Scientist: How does a minibinder grip a site that mixes exposed leucines and prolines with polar side chains and strand backbone? The target is a putative esterase from Photorhabdus khanii.

Target: MNFDNVVIVHGFLAAPNRHWFPWLKGQYERLNTSVIVPEMPESHAPSPHLWQERLQQSILNPNERTLFIGHSLGCIATLRYIASLPDDVTIGGVVLISGFSEKLPTLPELSAFTDVSLDFRLLIQKIERRVAILSLNDETVPPQFTLDLSQQLCAELHGFPDGGHFLDDDGFTTFSNLEKVLKDNSML

Starting binder: DEEEEEEEEELEQQFEVLLRLYKLLRKGKRVFYEVLSEEFLEREMRRVRRRLRRYRRRRRRRR

Predicted complex (target, then binder):
Amino acid sequence: MNFDNVVIVHGFLAAPNRHWFPWLKGQYERLNTSVIVPEMPESHAPSPHLWQERLQQSILNPNERTLFIGHSLGCIATLRYIASLPDDVTIGGVVLISGFSEKLPTLPELSAFTDVSLDFRLLIQKIERRVAILSLNDETVPPQFTLDLSQQLCAELHGFPDGGHFLDDDGFTTFSNLEKVLKDNSML
Amino acid sequence: DEEEEEEEEELEQQFEVLLRLYKLLRKGKRVFYEVLSEEFLEREMRRVRRRLRRYRRRRRRRR
Repeated sequence: MNFDNVVIVHGFLAAPNRHWFPWLKGQYERLNTSVIVPEMPESHAPSPHLWQERLQQSILNPNERTLFIGHSLGCIATLRYIASLPDDVTIGGVVLISGFSEKLPTLPELSAFTDVSLDFRLLIQKIERRVAILSLNDETVPPQFTLDLSQQLCAELHGFPDGGHFLDDDGFTTFSNLEKVLKDNSML
Repeated sequence: DEEEEEEEEELEQQFEVLLRLYKLLRKGKRVFYEVLSEEFLEREMRRVRRRLRRYRRRRRRRR
């Protein structure tokens, strides 16, 4: 099964040209699949409402053939955006890499994104396929936070022993294990 | 001393995450990628438990 459009949502201090985002975008472009990596505003001092607005502006027709792939802060931004969609809108899938929905002791400055509770029952109903990926040695988003998010979303969970935070500095300018997860889920 | 306490807390958190993953795998719920196999999780839990025993022994010897 294929998706018609893909949205890659970067995180704190990042941008569309960082880490594995260009590599993954290229994978979808080779399939002639619509793919975007919105540049989220002021990623060094992120605002939930500005990130929400950017997603609303960038995504014209979210539907059951739309896939979101979020990294770190981009995960909660994606979930907040999906939760705000009209009741009759269904999203085909999410892949949440090092995601969190609770305040991080490691990054307390991001608390504005986690201060509002997500309706996880609504999200489960709105999203047909839910996948989460954690790294056991992630020092930015400790893995218990991604594990907790995966349980609240009833998501399919995958893990890496040594992924770090999946940054280019952690060796992730490509992401072959993500490629396998996507293919196994008919998302690539 | 404060560094040792932080290291112990980190190991305790690591063990809790490993144990939760192990229990999920044992229930046959949710597919994990081959890297987090039952055998891997058992090995890592033993490794972390051994390190935790060192910190706990040091603490018992202090007054």

Colleague: It needs to cover the greasy patches without stranding polar groups away from water. All structures and binding effects here are model predictions, and experiments might show otherwise.

Scientist: The first step is L21Y/Y33V. The binder's L21, in helix 1, grazes target L136, L147 and L157, while its loop residue Y33 has no lasting contact.

Colleague: The pair ranks lower than the start. Y21 rests against target L157 and G159, hydrogen bonding to the G159 backbone, and V33 stays unengaged. These contacts don't explain the loss.

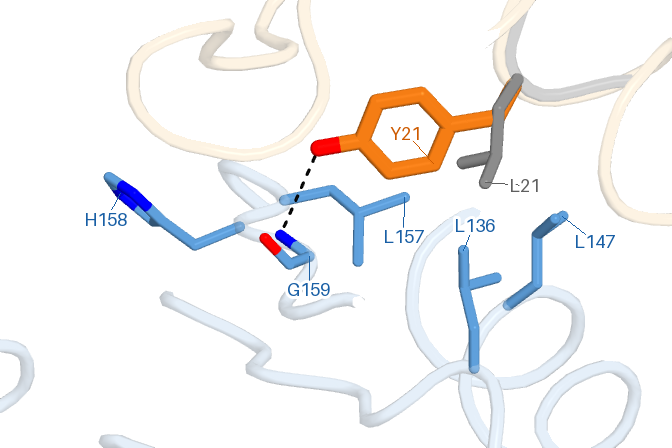
L21Y near target L147, L157 and G159, with the old side chain gray, the new one orange and target residues blue. In every panel, a dashed line is a polar contact in that particular model; the text counts only contacts that most of the models share.

Scientist: What about L21A/Y33V, at the same lightly engaged leucine and unengaged tyrosine?

Colleague: That is predicted to weaken binding. The pose shifts, A21 loses touch and V33 meets target G159. Binder R30 gains a salt bridge to target E156, but binder E10 approaches target E139, where repulsion may cost something.

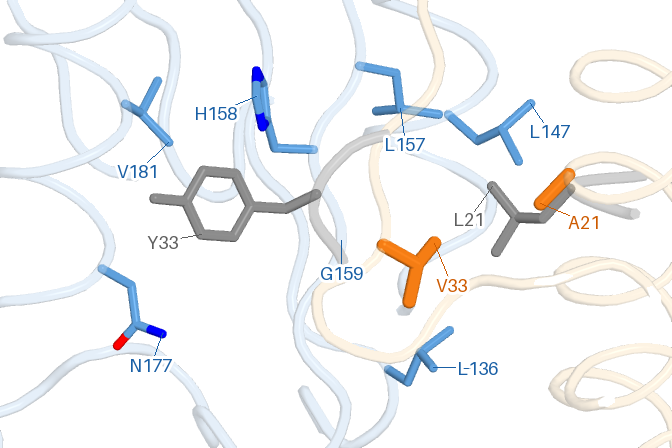
L21A/Y33V beside target L147, L157, G159 and N177.

Scientist: And L21Y alone, replacing that leucine's faint hydrophobic contacts?

Colleague: It ranks about level with the start, which remains the current lead. Y21 makes the same contacts as before. This points to Y33V as the liability in the first step, despite Y33's lack of lasting contacts.

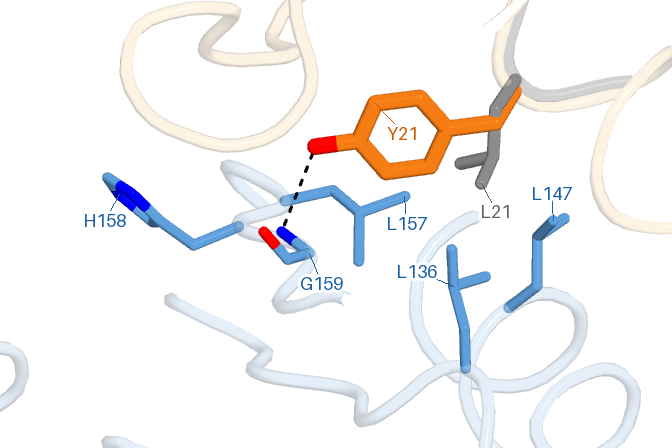
L21Y alongside target L136, L147, L157 and G159.

Scientist: Next is L21F/L24N. Binder L24, also in helix 1, lies against target Q151.

Colleague: It ranks far lower, and the binder cannot be placed reliably, so there are no contacts to interpret. Asparagine generally suits helices less well than leucine, but either mutation could be responsible.

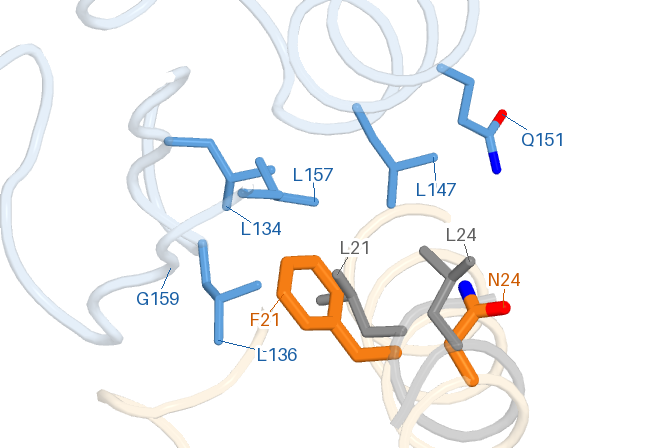
L21F/L24N with target L134, L147, Q151 and L157.

Scientist: How does V31T/F40Y fare? The binder's loop residue V31 brushes target L157 and H158, and F40, in helix 2, covers target L136 and P161.

Colleague: This is predicted to strengthen binding and becomes the current lead. T31 just reaches L157, and Y40 keeps P161. Both add a hydroxyl, which might suit partly exposed positions, but the contacts neither explain the gain nor assign the credit.

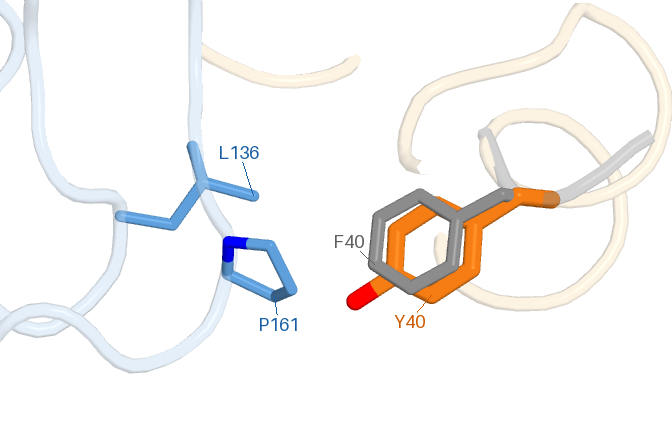
F40Y next to target L136 and P161.

Scientist: Then V35L, where the binder's loop valine sits on target P161?

Colleague: Predicted binding is essentially unchanged, so valine stays. L35 reaches target F160 as well as P161, but the extra coverage apparently adds little.

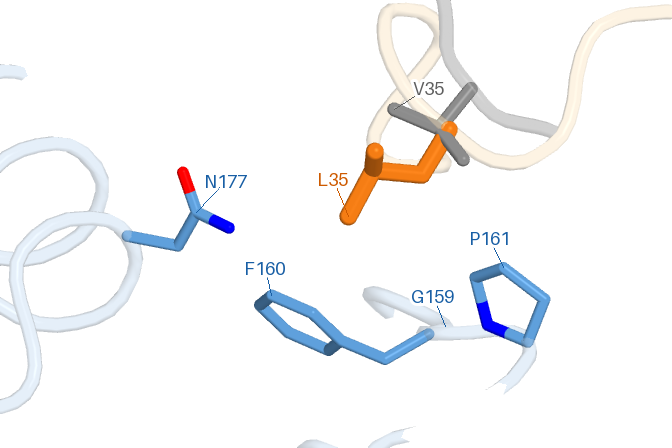
V35L near target F160 and P161.

Scientist: Now Y33W/L36F in the binder's loop. Y33 currently leans on target H158, and L36 on target L136, G159 and P161.

Colleague: Together they rank lower than the current lead. W33 keeps H158, F36 adds target F160, and binder E34 hydrogen bonds to target N177. The bulkier residues might strain the loop, though the contacts reveal no cause.

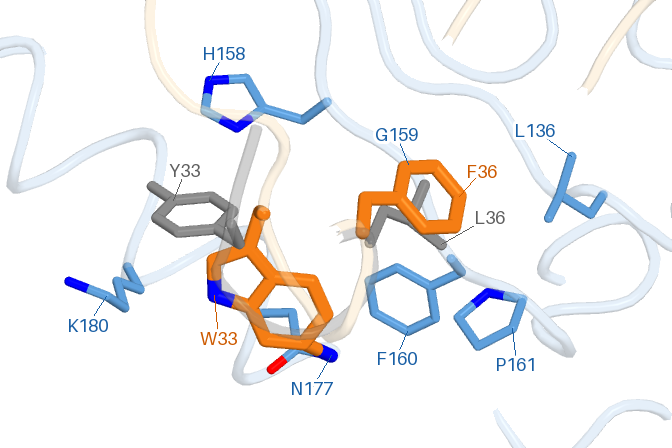
Y33W/L36F among target L136, H158, F160 and P161.

Scientist: What does R30F do? That binder loop arginine now only skims target A155.

Colleague: It ranks higher and is carried forward. The pose shifts, with F30 lying across target L157, H158 and G159. Binder T31 forms a backbone hydrogen bond with L157, and binder L21 settles against target L134 and L147, while binder V35 and L36 give up contacts. The ring probably covers the strand better than a flexible, charged chain, helping the loop pair with it.

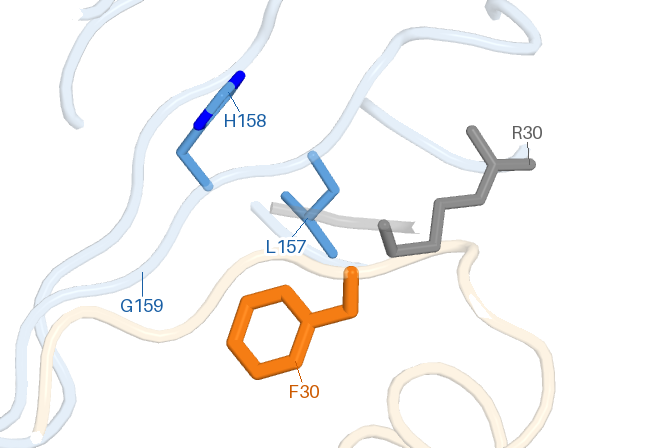
R30F by target L157, H158 and G159, with the old binder overlaid on the new pose.

Scientist: Next, Y33A. Binder Y33 now hydrogen bonds to target H158, contacts H158, F160 and N177, and pairs its backbone with G159.

Colleague: Binding is predicted to weaken sharply. A33 retains the backbone bond and touches F160 and N177, but loses H158 entirely. The tyrosine's ring and side-chain hydrogen bonding likely supply what a methyl group cannot.

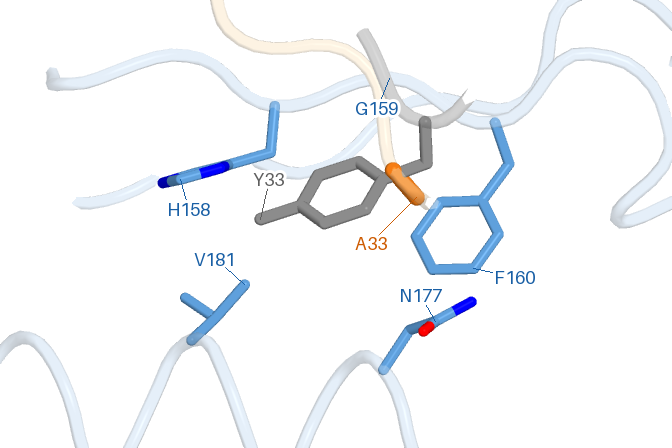
Y33A facing target H158, G159, F160 and N177.

Scientist: And R20Q/F32L? The binder's R20, in helix 1, rests on target L147 and forms a salt bridge with D148. Its loop residue F32 covers target L136, G159, F160 and P161.

Colleague: The ranking hardly moves, and neither mutation is kept. Q20 keeps L147 without the salt bridge, and L32 keeps everything but P161. Binder Y33 gains target K180 and V181, while L21 loses target L134. The salt bridge may be dispensable, or the gains may mask its loss.

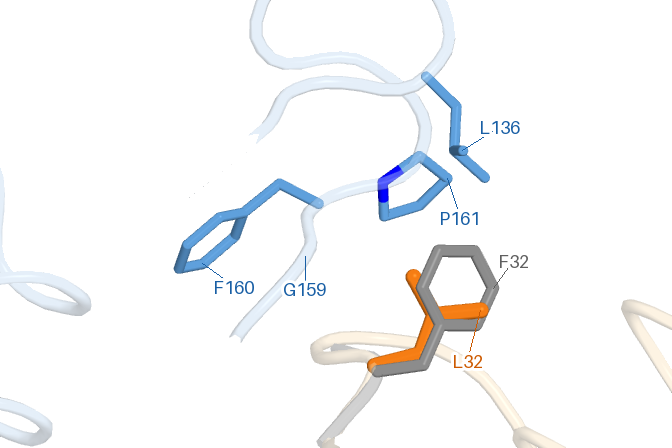
F32L against target L136, G159, F160 and P161.

Scientist: What about K29R/T31A in the binder's loop? K29 grazes target L157, while T31 touches H158 and makes backbone hydrogen bonds with L157 and G159.

Colleague: That ranks far below the current lead. Yet A31 preserves those interactions, and R29 brushes target Q151 and L157, so the contacts leave the drop unexplained. Threonine's branched side chain may favor an extended backbone, but arginine could also be at fault.

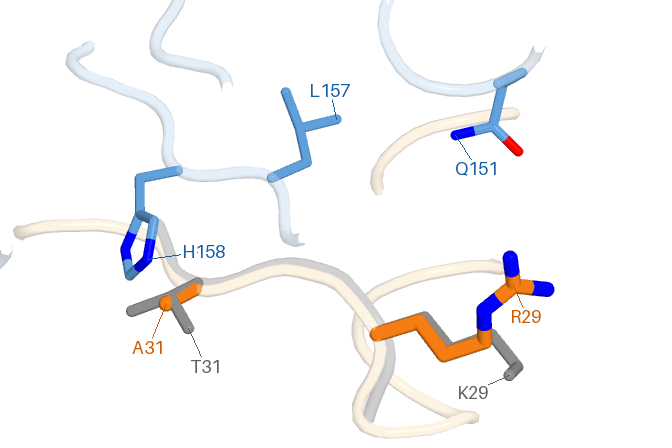
K29R/T31A near target Q151, L157 and H158.

Scientist: Then F32K, at the binder ring spanning target L136 and G159 through P161?

Colleague: The model predicts weaker binding. K32 holds no lasting contact, and binder T31 loses its backbone bond to target G159. A charged side chain probably avoids this hydrophobic patch, which leucine could still occupy, loosening the neighboring strand pairing.

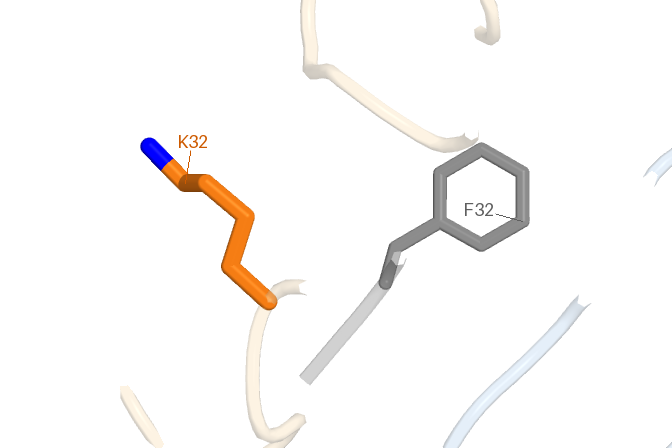
F32K with the old binder overlaid on the new pose and no target residue close enough to draw.

Scientist: How about L24F? This binder helix leucine now sits lightly against target L147, Q151 and L157.

Colleague: It ranks lower, although F24 makes firmer contact with L147 and Q151. Perhaps the rigid ring fits awkwardly here, but the contacts don't establish why.

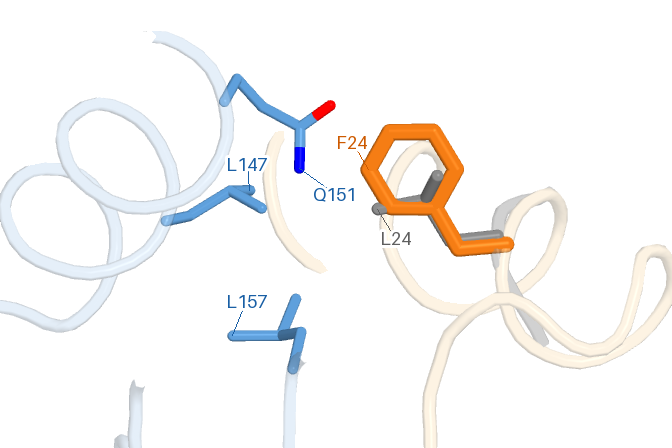
L24F beside target L147, Q151 and L157.

Scientist: Now Q13L/Y33H. Binder Q13, in helix 1, rests on target Q144, and Y33 engages target H158, G159, F160 and N177.

Colleague: The combination is predicted to weaken binding. L13 keeps Q144. H33 preserves the hydrogen bonds and the F160 contact but no longer nestles against H158 or N177. Hydrogen bonding may be insufficient without tyrosine's fit, though Q13L could contribute.

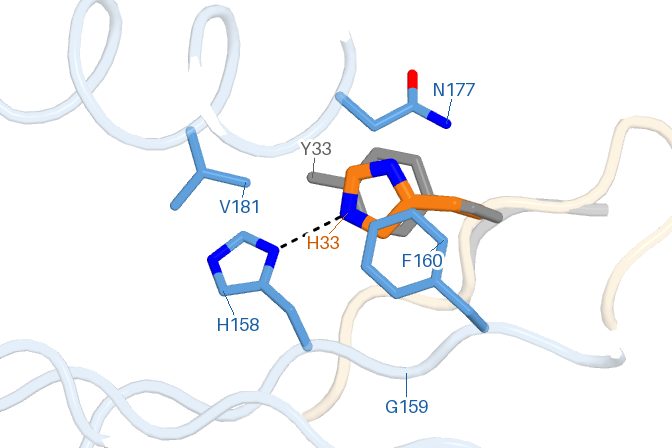
Y33H with target H158, G159, F160 and N177.

Scientist: And Q13V/F30Y? Binder Q13 touches target Q144, and F30 spans target L157 to G159.

Colleague: This ranks much lower. V13 keeps Q144, but Y30 only skims L157 and H158, and binder L21 loses target L134 and L147. The hydroxyl may unseat the ring, or valine may destabilize helix 1; their effects can't be separated.

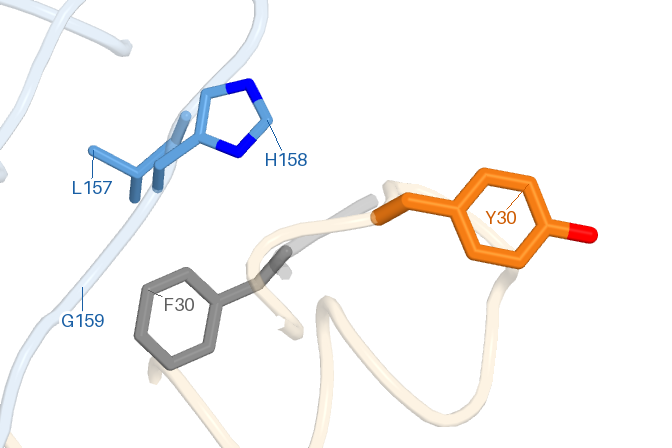
F30Y near target L157, H158 and G159.

Scientist: Which design comes out best overall?

Colleague: The one carrying R30F/V31T/F40Y, which ranks far higher than the start and has a confidently predicted interface.

Final binder: DEEEEEEEEELEQQFEVLLRLYKLLRKGKFTFYEVLSEEYLEREMRRVRRRLRRYRRRRRRRR

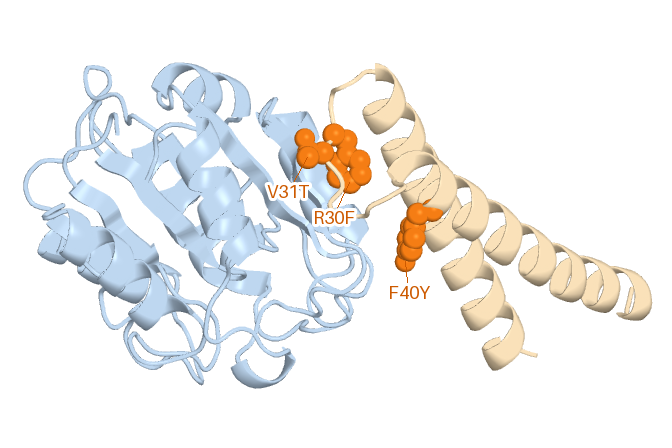
The final complex, with the target pale blue, the binder pale orange and side chains differing from the start as orange spheres.

Scientist: So what does this target want from a binder?

Colleague: The predictions favor a binder loop running along the target strand from L157 to F160. That means phenylalanine at 30, threonine at 31 with its backbone paired, a hydrophobic residue at 32, and tyrosine at 33 engaging target H158. Around it, binder Q13 and V17 meet target Q144, R20 and L21 cover target L147, and Y40 rests on target P161.

They disfavor lysine at 32 and phenylalanine at 24. Every design replacing Y33 ranks lower, though only alanine is tested alone. Extra bulk or contact elsewhere is no guarantee of stronger predicted binding, and a well-seated loop appears to matter more.